# Nanobody mutations against a STAS/SEC14 domain-containing protein

The target is a STAS/SEC14 domain-containing protein from a BD1-7 clade bacterium.

Target sequence: MPVLFDWESEKILRVRYYDIISGDDAVDASLRMSSDPRFDDLRGGIIDTIDISENIADITHIEKLVAISRVMSKSNPRIRNAIVLNEDETTGALAALYTFLGNELVWDVEMFHTMTDARSWVMDH

Starting nanobody, numbered sequentially along the chain: QVKLEESGGGLVQAGGSLRLSCAASGSTLNILEVGWFRQAPGKEREFVADIAIPKKRTYYADSVKGRFTIYRDNYKNTVYLQMNSLKPEDTAVYYCNAAIPGEDDTYWGQGTQVTVSS

Computed backbone of the complex, before any changes:
Amino acid sequence: MPVLFDWESEKILRVRYYDIISGDDAVDASLRMSSDPRFDDLRGGIIDTIDISENIADITHIEKLVAISRVMSKSNPRIRNAIVLNEDETTGALAALYTFLGNELVWDVEMFHTMTDARSWVMDH
Amino acid sequence: QVKLEESGGGLVQAGGSLRLSCAASGSTLNILEVGWFRQAPGKEREFVADIAIPKKRTYYADSVKGRFTIYRDNYKNTVYLQMNSLKPEDTAVYYCNAAIPGEDDTYWGQGTQVTVSS
């Protein structure tokens, strides 16, 4: 599974996607995050797509992710999620679709071009 | 199994320099990224710098940019953090971590103490 969790601190989780990503990989990562005992203390999520070479997810998977996010955001409404984009047009389009469909989530969701900007934003300085 | 060992910490006067080492040993090493983090007493662990391997992309925290340099020695499977112009606020335990394909989580070292006196 080409997904790595990097708990950078008690409050920051970087979810790293790499190589070829399916929509099921993203769904599984979201469920794994929600079931982790550290989830209640989490405040910043960084969805790192920098090293994705190919994304084979589709709209149906994004709708699933939004539905899962809706449940998660009620359980912990204090998370900011930053999506770090890469040059892959498909991943960028799917990230934008997630952000649009998740418009009603309690979570703040934003897209960034760099890890530096994403880290600054999730840390709420 | 992968094991990370930090070294190179110590006591240094403000304005001085130290070089930290993160040596990886154990299994076959396809490391995606090595990062340095630090934790001062009573504070949360914070990002310092990282290097993507093999893409050689680097990122730095704003507080260390221009003073710290992260680089890799391909022959020794070691990542270095060169720390110049050290300040008392750089005092912390420094940890390296490594992201390895096929693993669920990153690996963390045990840490090395850096103390910068005024």
């Amino acid at each position: 599974m080409p997904v790595l969790f990097d708990w950078e601190s008690e409050k920051i989780l970087r979810v790293r996607y790499y190589d070829i990503i399916s929509g099921d990989d993203a769904v599984d990562a979201s469920l794994r995050m929600s079931s982790d005992p550290r989830f209640d203390d989490l405040r910043g999520g960084i969805i790192d797509t920098i090293d994705i070479s190919e994304n084979i997810a589709d709209i149906t998977h994004i709708e699933k992710l939004v539905a899962i996010s809706r449940v998660m955001s009620k359980s912990n409404p204090r998370i900011r999620n930053a999506i770090v984009l890469n040059e892959d047009e498909t991943t960028g389009a799917l990230a934008a679709l997630y952000t649009f469909l998740g418009n009603e989530l309690v979570w703040d969701v934003e897209m960034f071009h760099t890890m530096t900007d994403a880290r600054s934003w999730v840390m709420d300085h | 199994q992968v094991k990370l060992e930090e070294s190179g910490g110590g006591l240094v006067q403000a304005g001085g320099s130290l070089r930290l080492s993160c040596a990886a040993s154990g299994s076959t090493l396809n490391i995606l990224e090595v990062g340095w983090f630090r934790q001062a007493p009573g504070k949360e662990r914070e990002f310092v710098a990282d290097i993507a391997i093999p893409k050689k992309r680097t990122y730095y925290a704003d507080s260390v940019k221009g003073r710290f340099t992260i680089y890799r020695d391909n022959y020794k499977n070691t990542v270095y953090l060169q720390m110049n112009s050290l300040k008392p606020e750089d005092t912390a335990v420094y940890y390296c971590n490594a992201a390895i394909p096929g693993e669920d989580d990153t690996y963390w070292g045990q840490g090395t103490q850096v103390t910068v006196s005024s």

All structures and all gains or losses in binding are computational predictions, unconfirmed by measurement.

## CDR1 and CDR3 against the target's sheet

With serine in place of Ala99 and isoleucine in place of Pro101, both in the binder's CDR3, predicted affinity decreases sharply from that of the starting design, the initial reference. Ser99 hydrogen-bonds to target Arg16, which alanine packed against, and touches target Leu4. Ile101 rests on target Tyr18 as proline did. However, binder Asn97 and Thr106 lose hydrogen bonds to the target's Phe5–Asp6 strand, suggesting that the loop has shifted.

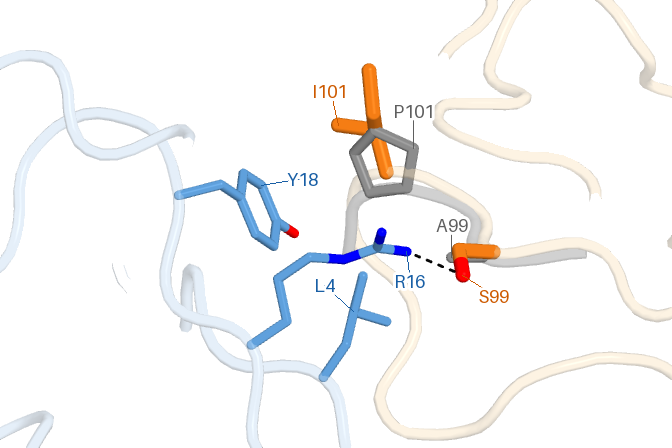
Serine at 99 and isoleucine at 101 near target Leu4, Arg16 and Tyr18, with old side chains gray, new ones orange and target residues blue. Throughout, dashed lines are the polar contacts of just the one model drawn; the text counts only contacts that most of the models share.

A variant with aspartate in place of Glu33 (CDR1) and glutamate in place of Asp104 (CDR3) is a far poorer predicted binder. Glu33 formed salt bridges with target Arg14 and Arg16, whereas the shorter aspartate reaches only Arg16 here. Glu104 keeps the backbone pairing with target Phe5 but loses the backbone hydrogen bond to target Arg32. Both mutations conserve charge, so altered fit is the likelier cause.

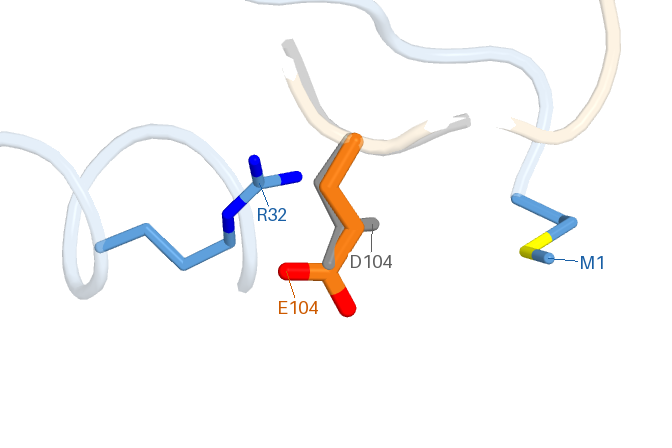
Glutamate at 104 with target Met1 and Arg32.

Serine in place of Leu32 (CDR1), together with tyrosine in place of Asp105 (CDR3), is predicted to weaken binding greatly. In the reference, Leu32 lies against target Tyr18 and Asp105 forms a salt bridge with target Arg32. The variant has no reliable bound model, so the two mutations cannot be judged separately.

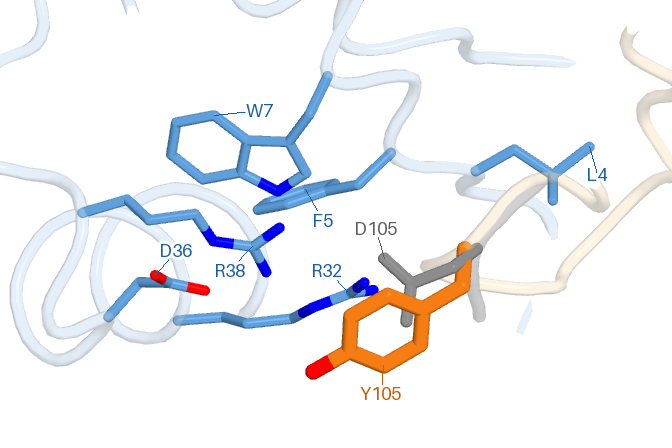
Tyrosine at 105, overlaid on the earlier design's pose, with target Phe5, Trp7 and Arg32.

## CDR2 and CDR3 along the target's loops and strands

Phenylalanine in place of Arg57 (CDR2), combined with isoleucine in place of Pro101, is predicted to be very damaging. Arg57 paired with Asp51 in a target loop, which an uncharged ring cannot do, and Pro101 may have stiffened CDR3 over target Tyr18. The variant's placement is too uncertain to show what the new side chains touch.

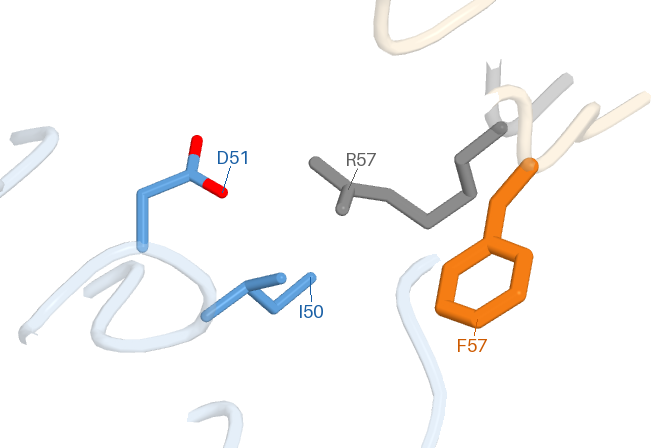
Phenylalanine at 57 with target Ile50 and Asp51.

Predicted affinity also decreases steeply with proline in place of Glu103 and serine in place of Asp105, both in CDR3. Position 103 has only glancing contacts before and after. Ser105 gives up the salt bridge to target Arg32, sits against target Leu4 and Phe5, and hydrogen-bonds to the Phe5 backbone. Binder Gly102 loses its hydrogen bond to target Tyr18, so the proline may be distorting the nearby backbone.

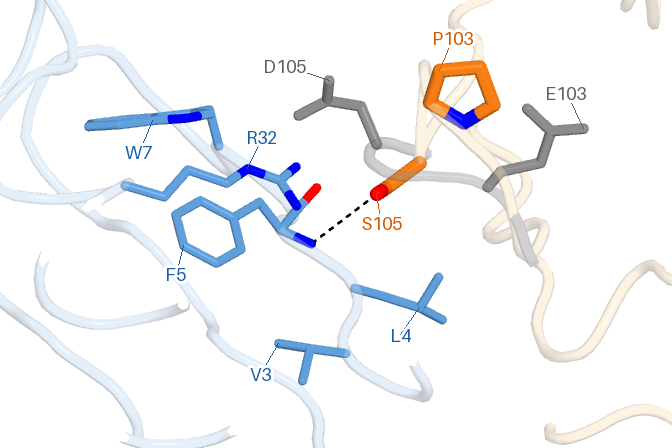
Proline at 103 and serine at 105 with target Val3, Leu4, Phe5 and Arg32.

The variant carrying tryptophan in place of Arg57 and lysine in place of Asn97 (CDR3) is predicted to bind much worse. It removes the charge that faced target Asp51 and replaces the compact amide that hydrogen-bonded to target Asp6. Lysine could in principle pair with Asp6, but no dependable complex emerges to show whether it fits.

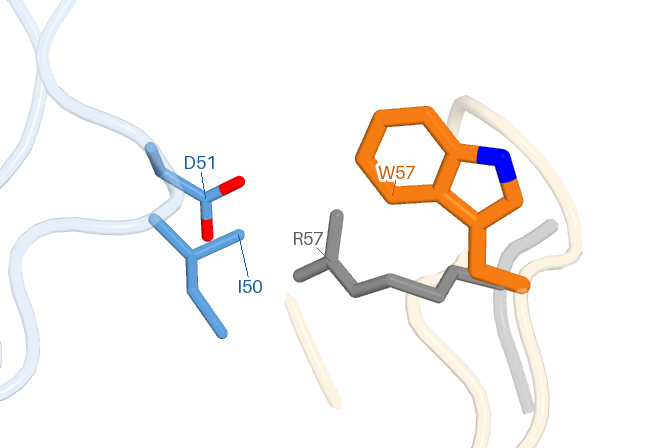
Tryptophan at 57, overlaid on the earlier design's pose, with target Ile50 and Asp51.

Aspartate in place of Glu33 with lysine in place of Arg57 gives a much poorer predicted binder. The original side chains formed salt bridges, Glu33 with target Arg14 and Arg16, and Arg57 with target Asp51. The charges are preserved, yet the model finds no convincing binding position, and the cause remains unclear.

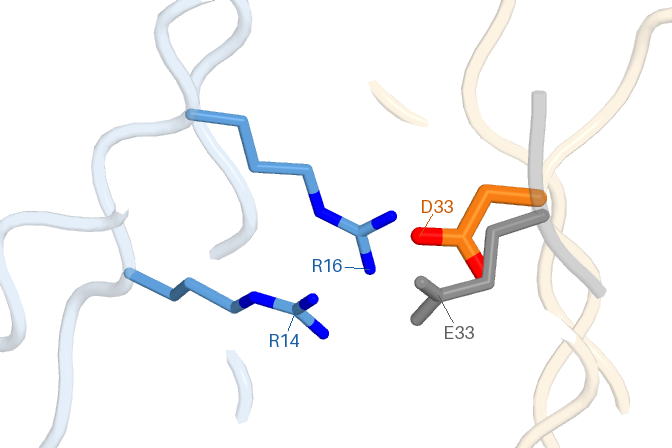
Aspartate at 33, overlaid on the earlier design's pose, with target Arg14 and Arg16.

Tyrosine in place of Ala52, alone in CDR2, is predicted to weaken binding severely. Alanine had no consistent contact, and the ring now leans on target Asp51. Binder Asp50 loses its salt bridge to target Arg119, Ala99 leaves target Arg16, and Thr106 loses its backbone pairing with target Phe5. In these surroundings, the added bulk seems to push the nanobody out of position.

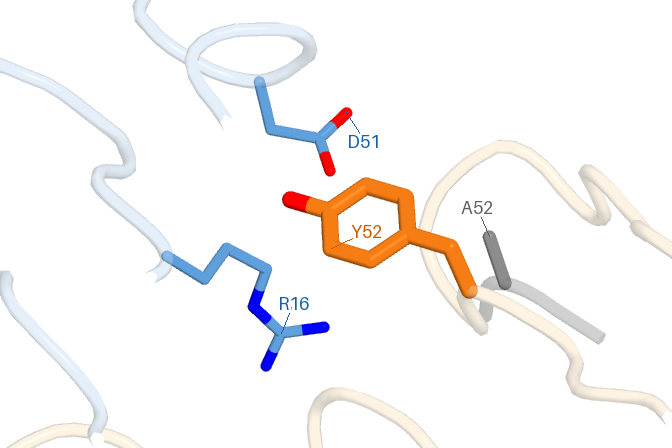
Tyrosine at 52 with target Arg16 and Asp51.

With valine in place of Pro101 and glycine in place of Asp105, the nanobody is predicted to bind worse. Valine keeps the contact with target Tyr18, while glycine drops the salt bridge to target Arg32 and only grazes target Leu4 and Phe5. Binder Asn97 also loses its hydrogen bond to target Asp6. Removing a proline and adding a glycine plausibly leaves CDR3 too flexible.

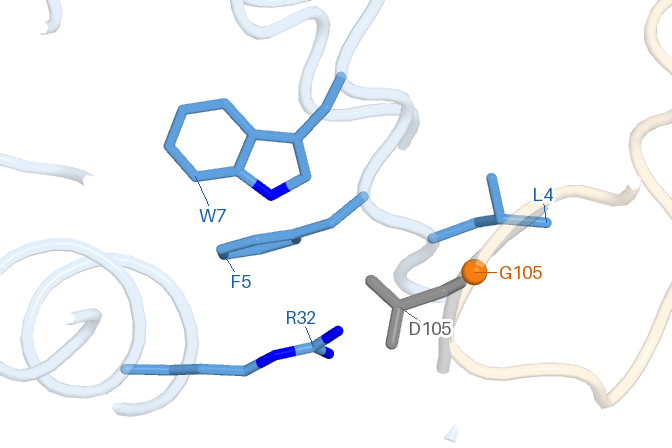
Glycine at 105 with target Leu4, Phe5, Trp7 and Arg32.

With arginine in place of Pro54 in CDR2, predicted affinity increases. Proline had no lasting contact, whereas the long, positive arginine reaches Asp19 in a target loop and forms a salt bridge. Binder Lys55 and Arg57 lose their salt bridges to target Asp51, and Lys55 settles against target Ile50. The new pairing, perhaps helped by a freer backbone, appears to outweigh those losses. This variant becomes the reference.

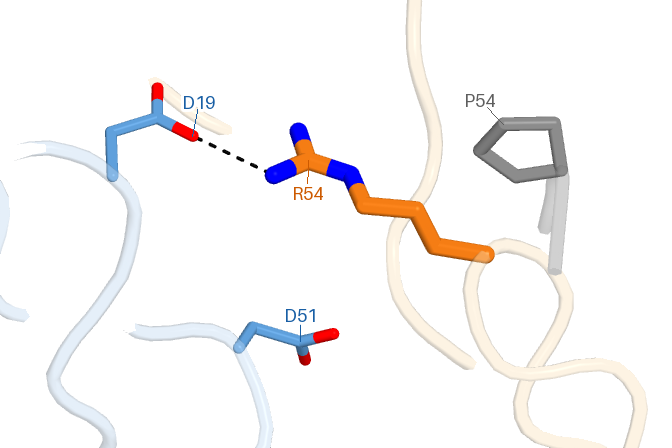
Arginine at 54 with target Asp19 and Asp51.

Alanine in place of Glu103 plus tyrosine in place of Asp105 is predicted to be advantageous. Position 103 still only brushes target Val3 and Leu4. Tyr105 trades the salt bridge with target Arg32 for packing against target Phe5 and Trp7, an aromatic surface well suited to a ring. That is the likeliest source of the gain, although removing negative charge may contribute. It also casts suspicion on Ser32 in the earlier Tyr105 variant. Both mutations join the reference.

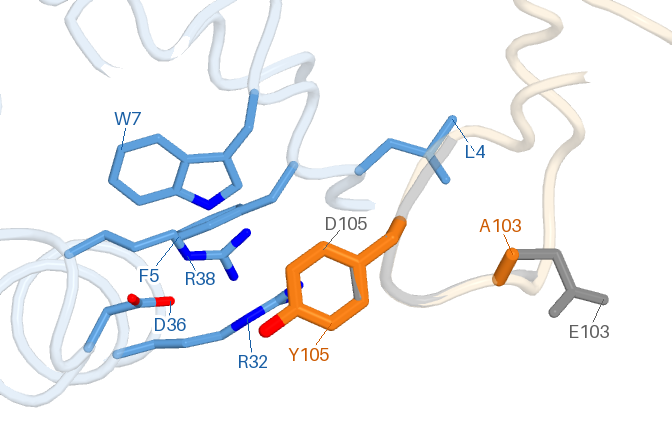
Tyrosine at 105 and alanine at 103 with target Leu4, Phe5, Trp7 and Arg32.

## Around the target's Arg14 and Arg16

Aspartate in place of Glu33, paired with proline in place of Ala99, is predicted to be highly damaging. Both original residues lay against target Arg16, and Glu33 formed salt bridges with it and with target Arg14. No trustworthy bound structure is obtained. Proline restricts the backbone and removes its amide hydrogen, which may disturb the base of CDR3.

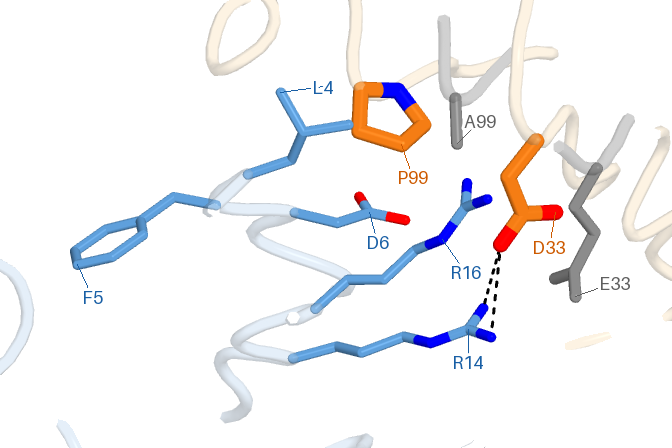
Aspartate at 33 and proline at 99 with target Asp6, Arg14 and Arg16.

Predicted affinity decreases greatly with tyrosine in place of Asp50 in the binder's CDR2. The aspartate formed a salt bridge with Arg119 on a target helix, and the variant cannot be placed on the target with confidence. As the sole mutation, it suggests that this arginine-rich area favors a small acid over a bulky neutral ring at position 50.

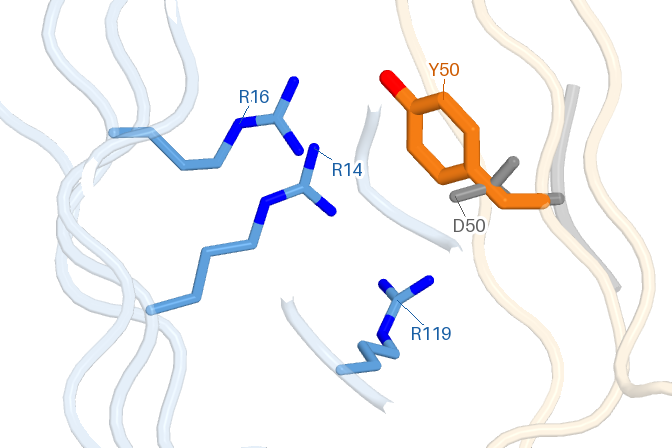
Tyrosine at 50, overlaid on the earlier design's pose, with target Arg14, Arg16 and Arg119.

Aspartate in place of Glu33 together with tyrosine in place of Ala52 yields a better predicted binder. Asp33 keeps the salt bridges to target Arg14 and Arg16, despite lying near the like charge of target Asp48. Where alanine made no steady contact, Tyr52 hydrogen-bonds to target Arg14 and Asp48 and packs against target Arg16, Asp48, Ile50 and Met115. Its ring can cover nonpolar surface while its hydroxyl serves the charged groups.

Each mutation has previously appeared only in poorer predicted binders. The shorter acid may make room for the ring, although the reference has also changed since tyrosine was tried alone. Both are carried into the new reference.

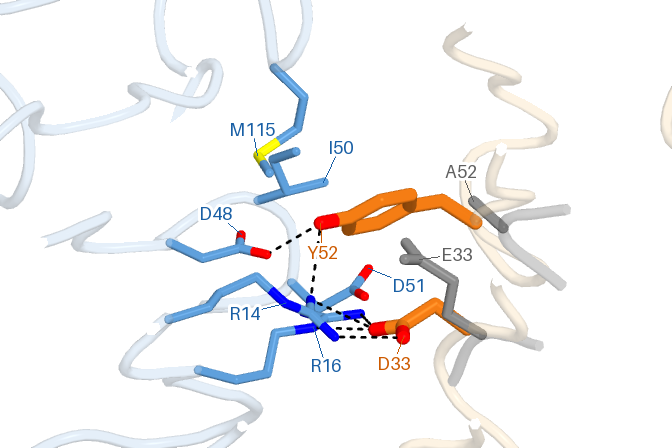
Tyrosine at 52 and aspartate at 33 with target Arg14, Arg16, Asp48, Ile50 and Met115.

## CDR1 and the end of CDR3

The combination of aspartate in place of Leu32 and tyrosine in place of Thr106 (CDR3) is predicted to bind far worse. Leucine covered target Arg16 and Tyr18, while aspartate scarcely reaches Arg16. Tyr106 spreads over target Leu4, Phe5 and Asp6 and hydrogen-bonds to target Arg14, but lacks threonine's hydrogen bonds to Asp6 and the Phe5 backbone. Binder Pro101 also leaves target Tyr18, so lost packing on that ring may matter.

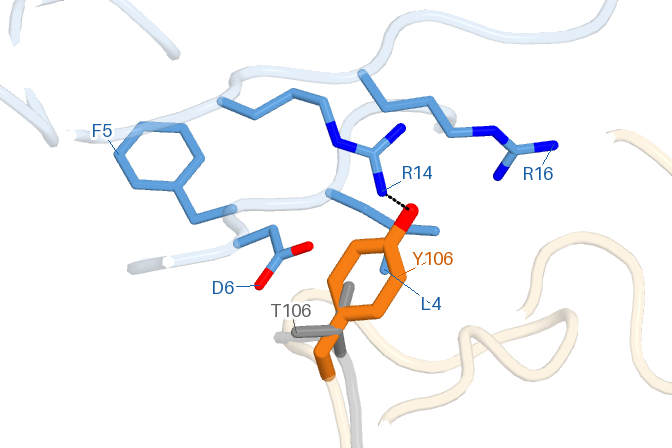
Tyrosine at 106 with target Leu4, Phe5, Asp6 and Arg14.

Valine in place of Ala103 with tyrosine in place of Thr106 is predicted to be tolerated, leaving binding about the same. Valine, like alanine, only skims target Val3 and Leu4. Here Tyr106 retains the backbone pairing with target Phe5, packs along target Leu4 to Asp6 and against Arg14, and hydrogen-bonds to target Arg16 instead of Asp6. Because the ring can be accommodated, Asp32 is the likelier problem in the preceding variant. The reference is unchanged.

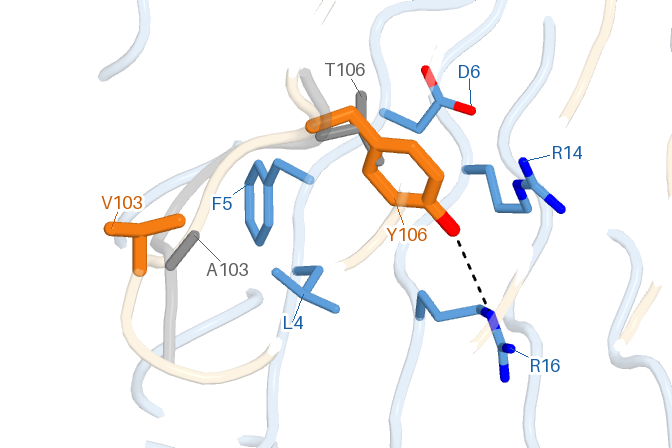
Tyrosine at 106 and valine at 103 with target Leu4, Phe5, Asp6, Arg14 and Arg16.

Aspartate in place of Leu32 with asparagine in place of Thr106 is predicted to weaken binding substantially. Asn106 reproduces threonine's contacts with target Phe5 and Asp6. Asp32 forms a salt bridge with target Arg16, but loses leucine's packing and sits near negatively charged target Asp51. This again points to position 32, where a salt bridge seems a poor exchange for nonpolar contact.

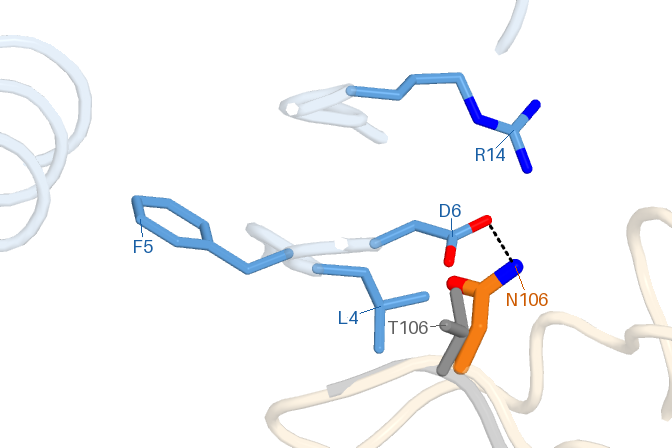
Asparagine at 106 with target Leu4, Phe5, Asp6 and Arg14.

## The interface as a whole

The best design carries Asp33, Tyr52, Arg54, Ala103 and Tyr105. It is predicted to bind far better than the starting nanobody, and its interface is modelled with confidence.

Final sequence: QVKLEESGGGLVQAGGSLRLSCAASGSTLNILDVGWFRQAPGKEREFVADIYIRKKRTYYADSVKGRFTIYRDNYKNTVYLQMNSLKPEDTAVYYCNAAIPGADYTYWGQGTQVTVSS

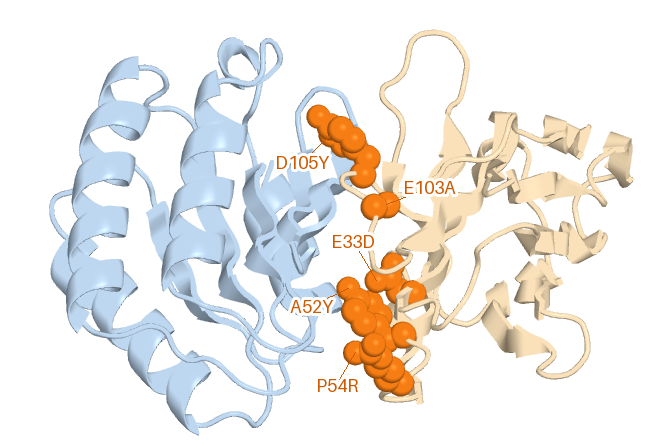
The final complex, with the target pale blue, the binder pale orange and side chains that differ from the start as orange spheres.

Around the target's arginines, the predictions favor small acids: binder Asp33 facing Arg14 and Arg16, and binder Asp50 facing Arg119. Tyrosine at 52 fills the space between target Arg14, Asp48, Ile50 and Met115, but is favored only in the company of Asp33. The target's acidic loops suit positive CDR2 side chains, with Arg54 reaching Asp19, and Lys55 and Arg57 reaching Glu87 in the final model.

Along the target's Phe5–Glu8 strand, the favored designs keep backbone hydrogen bonds from binder positions 45, 104 and 106, and a hydrogen bond from Asn97 to target Asp6. They place an aromatic ring at 105 against target Phe5 and Trp7, and nonpolar Leu32 and Pro101 against target Tyr18. Position 103 does well with alanine, and position 106 can accept threonine or tyrosine.

The predictions disfavor tyrosine at 50, and tyrosine at 52 in the starting background. Polar residues at 32, new prolines in CDR3 and replacements for Arg57 or Pro101 also look best avoided, though each was tested only alongside another mutation.